# Nanobody design review: UPF0231 protein VSAL_I2591

The starting design was a nanobody modelled against VSAL_I2591, a UPF0231 protein from Aliivibrio salmonicida, which it met with all three CDRs and part of its framework. Nothing was measured: the structures were predictions, and every outcome was inferred from them.

Target sequence: MDYEFKKNTLDGTYHANFSMGHEAMGRWLVEDVAKDTELLAELYKQIAAVKNTQDEWKLSGKVMTLVLTDQEVIVQENALFENSEEEFEEDIHIYDDECISVCGLEDFETMLQSWEAFIRRF

Starting design: EVQLVESGGGLVQPGRSLTLSCAASGFSIYGYGMGWYRQAPGKQRELVAAIIGFAIKYADSVKGRFTISRDNAKNSIYLQMNSLRPEDTALYYCAAENFRDGERDGYWGQGTQVTVSS

Folding the sequences together gives this model.
Amino acid sequence: MDYEFKKNTLDGTYHANFSMGHEAMGRWLVEDVAKDTELLAELYKQIAAVKNTQDEWKLSGKVMTLVLTDQEVIVQENALFENSEEEFEEDIHIYDDECISVCGLEDFETMLQSWEAFIRRF
Amino acid sequence: EVQLVESGGGLVQPGRSLTLSCAASGFSIYGYGMGWYRQAPGKQRELVAAIIGFAIKYADSVKGRFTISRDNAKNSIYLQMNSLRPEDTALYYCAAENFRDGERDGYWGQGTQVTVSS
Repeated sequence: MDYEFKKNTLDGTYHANFSMGHEAMGRWLVEDVAKDTELLAELYKQIAAVKNTQDEWKLSGKVMTLVLTDQEVIVQENALFENSEEEFEEDIHIYDDECISVCGLEDFETMLQSWEAFIRRF
Repeated sequence: EVQLVESGGGLVQPGRSLTLSCAASGFSIYGYGMGWYRQAPGKQRELVAAIIGFAIKYADSVKGRFTISRDNAKNSIYLQMNSLRPEDTALYYCAAENFRDGERDGYWGQGTQVTVSS
């Protein structure tokens, strides 16, 4: 998972460019986390709490849900399968890549640290 | 090497039940979209059930009769098929899909035959 953060200095909006297959993670980061330092602190706490356990932590949003485990982090649209017209497929296509993003717990933590450092500059 | 191995198919009478299993090796099913597809003779392959993260999807034709489940400890998915009908006769495939860093990885099993007949 690769990412690049930018701020539009004209309108003050933040943008995140994530590698293909991780667009949902970028949308979640910019829209749901944004500059919420209390949420960032809670995320770091829960990352530490799930390490080396079988535990799961879920943060349910209106549009997206985050799930943390020791092995993986999932950001997933709540309506992932709604209005899917993929009943007849020649190739595997179980889900749309823009609706879900999955990465390792260490990569997720590193990404959050990078985002925190970026937003702190401004 | 990545493999998906289906088992549990067979010949059964209408109204009976079967459980299909798909054991994955060479990768962890964590973070994969996992699914069951089926293909009847002369028909297109269709999605029967899928599971990814906390979301599950069923084809309309199997809702209420089929249940997909995942056992991460056994690195396996299952399809519980109840109230089987002749129309459920097909070759059933396990499928796995992940999309990471611009690469979509996808794997098919070899299939297990389910035949529902008197």

Numbering runs sequentially along each chain and follows no antibody scheme. CDR2 lay against a hydrophobic patch around target Leu80, Phe81 and Ile100. CDR3 followed the target loop from Ile92 to Tyr95 and reached toward His22, while framework Tyr37 and Trp108 rested on the same loop. In CDR1, Tyr30 touched target Glu72.

## 1. Gly33Leu

Gly33 in CDR1 only grazed target Ile94 and Tyr95. With leucine there, the variant ranked worse than the starting design. No reliable pose emerged, so contacts could not explain the drop.

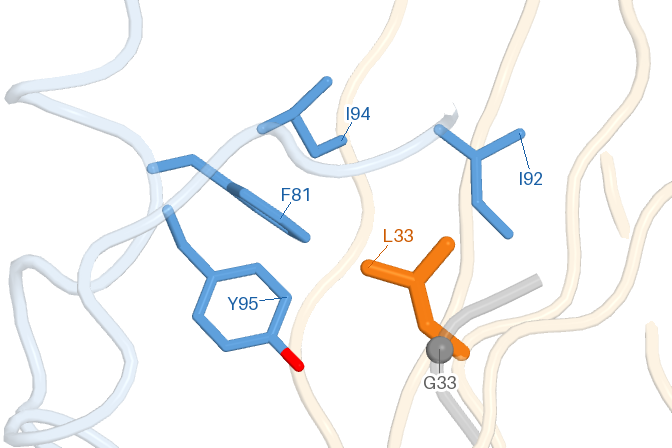
Gly33Leu, with the old side chain gray, the new one orange, and target Phe81, Ile92, Ile94 and Tyr95 blue. Each close-up shows one of several predicted models, with close polar atoms joined by dashes; only those that persist from model to model count as bonds in the text.

## 2. Phe99Lys

Phe99 in CDR3 rested on target Asp97 and made a backbone hydrogen bond to target Tyr95. Lysine left the ranking about level and was not kept. It touched both residues and bonded to the Tyr95 backbone, suggesting that an aromatic ring was dispensable here.

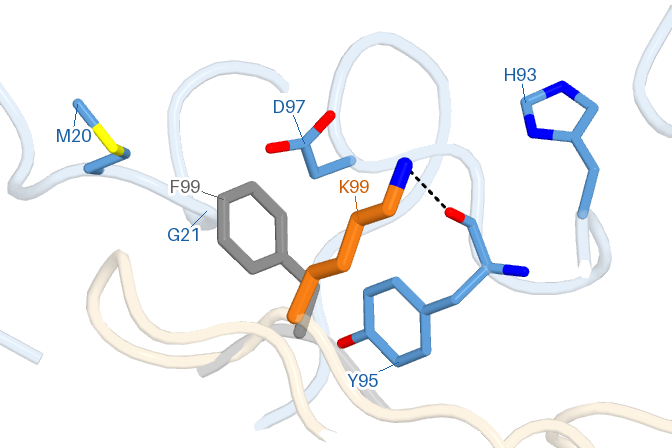
Phe99Lys beside target Met20, Tyr95 and Asp97.

## 3. Gly31Asn

Gly31 in CDR1 sat just within reach of target Glu72 and Val102. The asparagine variant ranked far worse than the start. It could not be placed with confidence; perhaps the loop needed glycine's small size or backbone freedom.

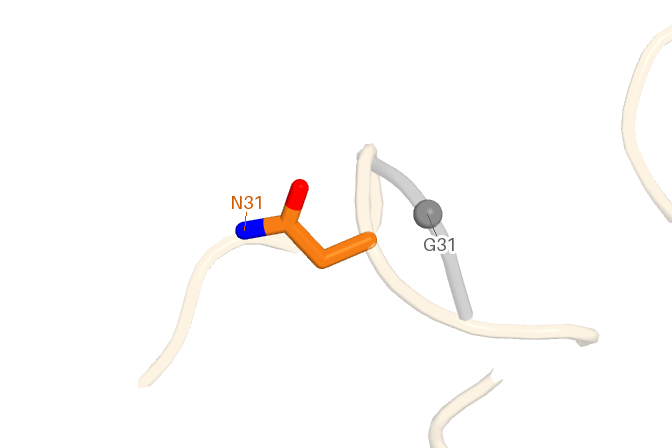
Gly31Asn, with the old binder laid onto the new pose and no target residue close enough to draw.

## 4. Phe54Thr

Phe54 in CDR2 lay against target Thr65 and Gln76. Threonine made little difference, and the start remained the running best. A backbone hydrogen bond to target Gln76 appeared here as binder Ile52 lost its own, so backbone contact may have mattered more than the ring.

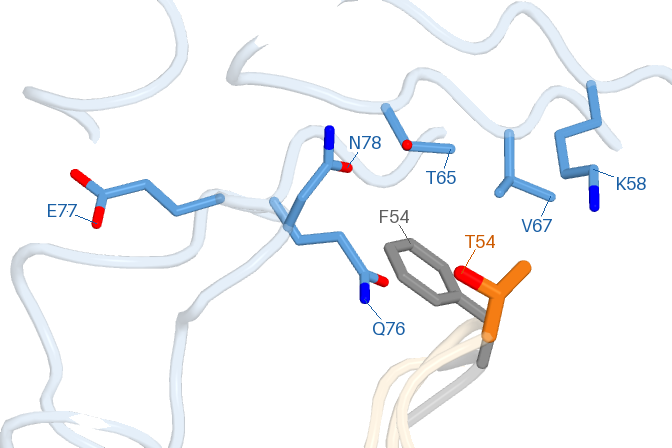
Phe54Thr near target Thr65, Val67 and Gln76.

## 5. Gly33Phe

This mutation put a ring where Gly33 had brushed target Ile94 and Tyr95. The variant ranked better and became the running best. Phe33 pressed against target Ile92, Ile94 and Tyr95, and framework Gln44 gained a hydrogen bond to target Glu90. Covering the hydrophobic loop probably helped, although leucine's earlier result suggested that shape mattered too.

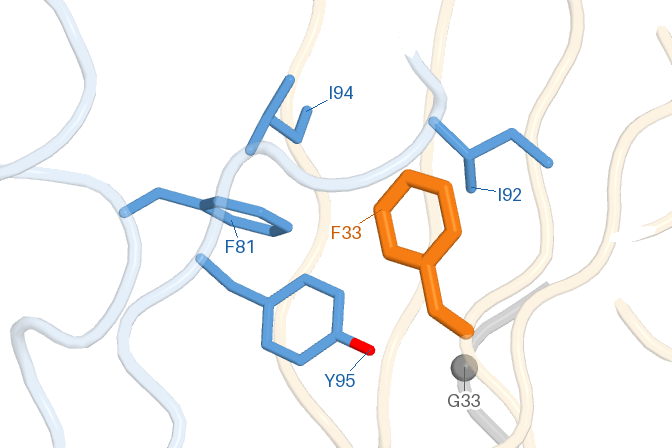
Gly33Phe among target Phe81, Ile92, Ile94 and Tyr95.

## 6. Asn98Arg

Asn98 in CDR3 had no lasting contact with the target. Arginine ranked about even with the Phe33 design and was not adopted. It only skimmed target Glu72 and Tyr95, apparently adding little in this setting.

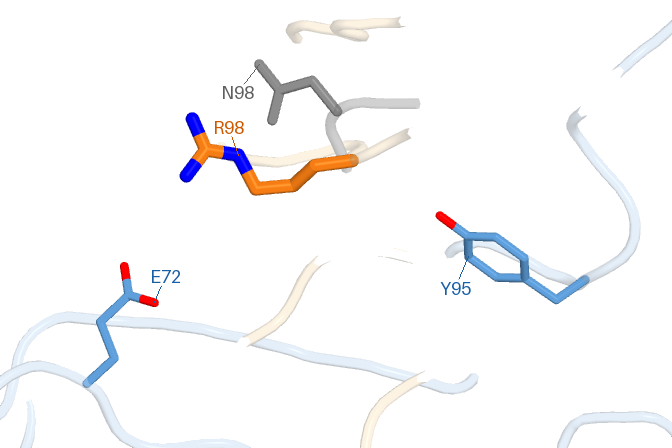
Asn98Arg with target Glu72 and Tyr95.

## 7. Asn98Phe

The same unengaged Asn98 was changed to phenylalanine. This ranked worse than the running best. There was no dependable pose to interpret, though a hydrophobic ring may have been poorly suited to a position with little to bury it against.

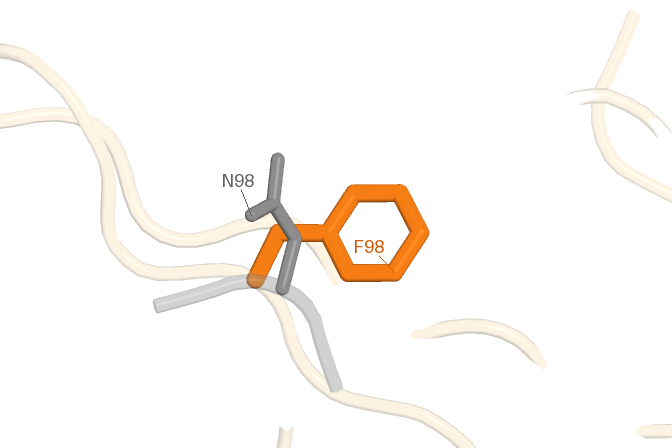
Asn98Phe, with no target residue near enough to draw.

## 8. Tyr30Leu

In the running best, Tyr30 of CDR1 lay across target Thr69, Glu72 and Ile74. The ranking hardly moved with leucine, so tyrosine stayed. Leu30 covered the same residues, which implied that nonpolar bulk was enough.

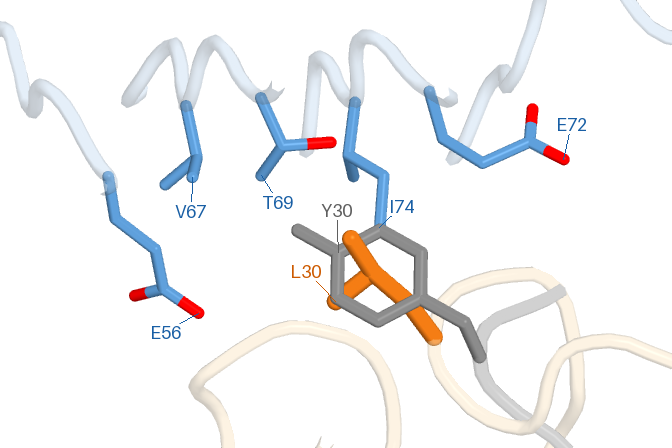
Tyr30Leu facing target Thr69, Glu72 and Ile74.

## 9. Arg100Thr

Arg100 in CDR3 formed a salt bridge with target Glu72 and leaned on target Val102. Threonine ranked far worse. No trustworthy pose remained, plausibly because a short, neutral side chain could not replace that charge pair.

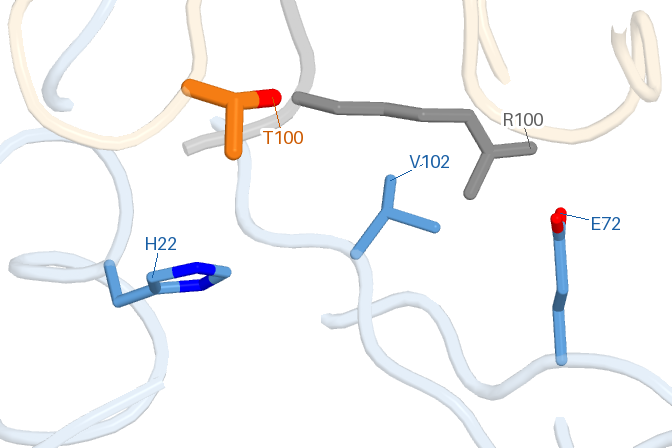
Arg100Thr with target His22, Glu72 and Val102.

## 10. Ile52Met

Ile52 in CDR2 nestled among target Leu80, Phe81, Tyr95 and Ile100, its backbone bonded to target Gln76. The variant carrying methionine ranked worse. All those contacts persisted, leaving the result unexplained, although the stiffer, branched isoleucine may have fitted more snugly.

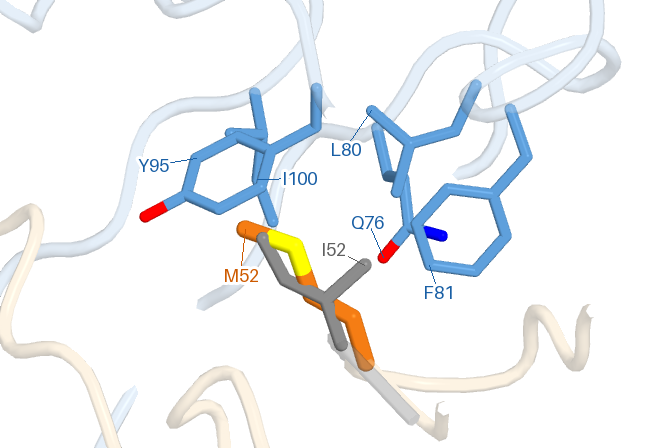
Ile52Met amid target Gln76, Leu80, Phe81, Tyr95 and Ile100.

## 11. Tyr30Phe + Phe33Val + Phe54Arg

Before these mutations, binder Tyr30 touched target Thr69, Glu72 and Ile74; binder Phe33 covered target Ile92, Ile94 and Tyr95; and binder Phe54 met target Thr65 and Gln76. Together the changes ranked better, and all three were carried forward.

Phe30 extended its reach to target Glu56 and Val67, while the smaller Val33 retained target Ile94 and Tyr95. Arg54 kept the backbone bond to target Gln76 and formed a salt bridge with target Glu56, despite the nearby positive charge of target Lys58. Wider packing and the new charge pair may have contributed, but no mutation was tested alone.

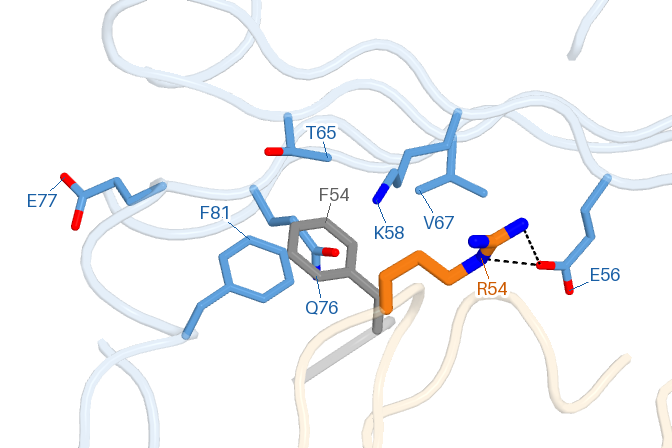
Phe54Arg beside target Glu56, Lys58, Val67 and Gln76.

## 12. Asn98Arg

Asn98 still lacked a steady target partner in the new running best. This time arginine ranked better and was kept. Again it only grazed target Glu72 and Tyr95, while binder Val33, Ile52 and Lys57 gained contact with target Phe81. Its own contacts did not explain the difference from variant 6, so the benefit probably depended on the intervening mutations.

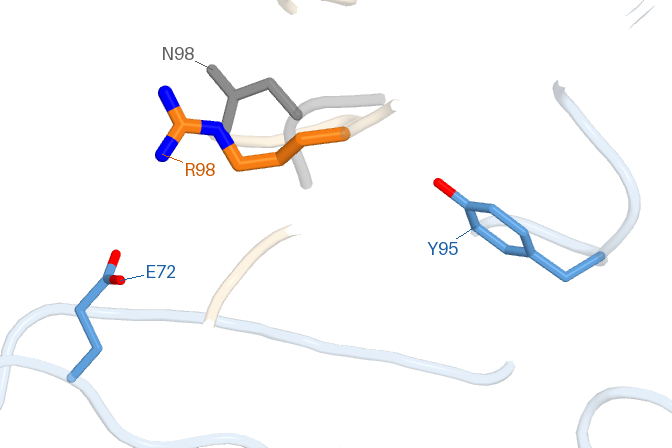
Asn98Arg near target Glu72 and Tyr95.

## 13. Ser28Arg

Ser28 in CDR1 made glancing contact with target Glu72. Arginine brought no real change in rank, and serine stayed. Arg28 merely brushed target Gln71, consistent with a position at the rim of the interface.

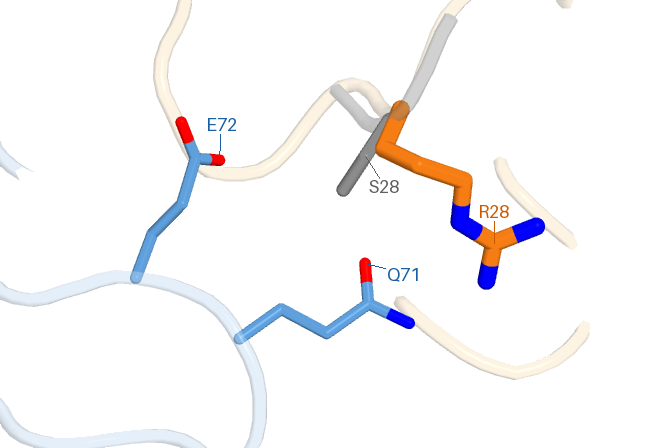
Ser28Arg next to target Gln71 and Glu72.

## 14. Val33Leu

Val33 in CDR1 sat against target Phe81 and Tyr95. Leucine ranked slightly worse and was dropped. It added target Ile94, but binder Ile52 lost contact with target Ile74 and Phe81, hinting that leucine's shape disturbed neighbouring packing.

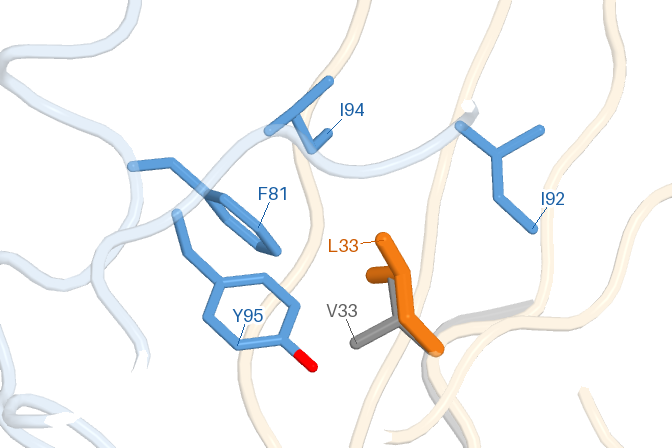
Val33Leu with target Phe81, Ile92, Ile94 and Tyr95.

## The best design and what the target favors

Variant 12 was the best overall, carrying Tyr30Phe + Gly33Val + Phe54Arg + Asn98Arg relative to the start. It ranked far better than the starting design, with moderate confidence in its predicted interface.

Final design: EVQLVESGGGLVQPGRSLTLSCAASGFSIFGYVMGWYRQAPGKQRELVAAIIGRAIKYADSVKGRFTISRDNAKNSIYLQMNSLRPEDTALYYCAAERFRDGERDGYWGQGTQVTVSS

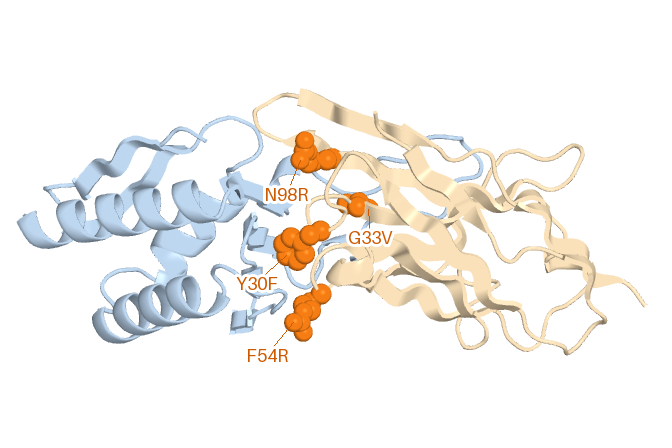
The whole final complex, with the target pale blue, the binder pale orange, and side chains that differ from the start as orange spheres.

The predictions favored a hydrophobic centre bordered by positive charges. Binder position 30 suited a large, mostly nonpolar side chain over target Ile74. Position 33 accepted phenylalanine, or valine alongside its companion mutations, against target Tyr95. Position 52 preferred isoleucine to methionine near target Phe81, with the CDR2 backbone bonded to target Gln76.

Around that centre, the predictions supported keeping binder Arg100 paired with target Glu72. The best model also paired binder Arg54 with target Glu56 and binder Arg104 with target Asp97, though neither pair was tested separately. Arginine at binder position 98 helped only in the later background, while positions 28 and 99 tolerated a positive charge without gain. The changes to avoid, by these predictions, were asparagine in place of Gly31 and threonine in place of Arg100 above all, followed by leucine at 33, methionine at 52 and phenylalanine at 98.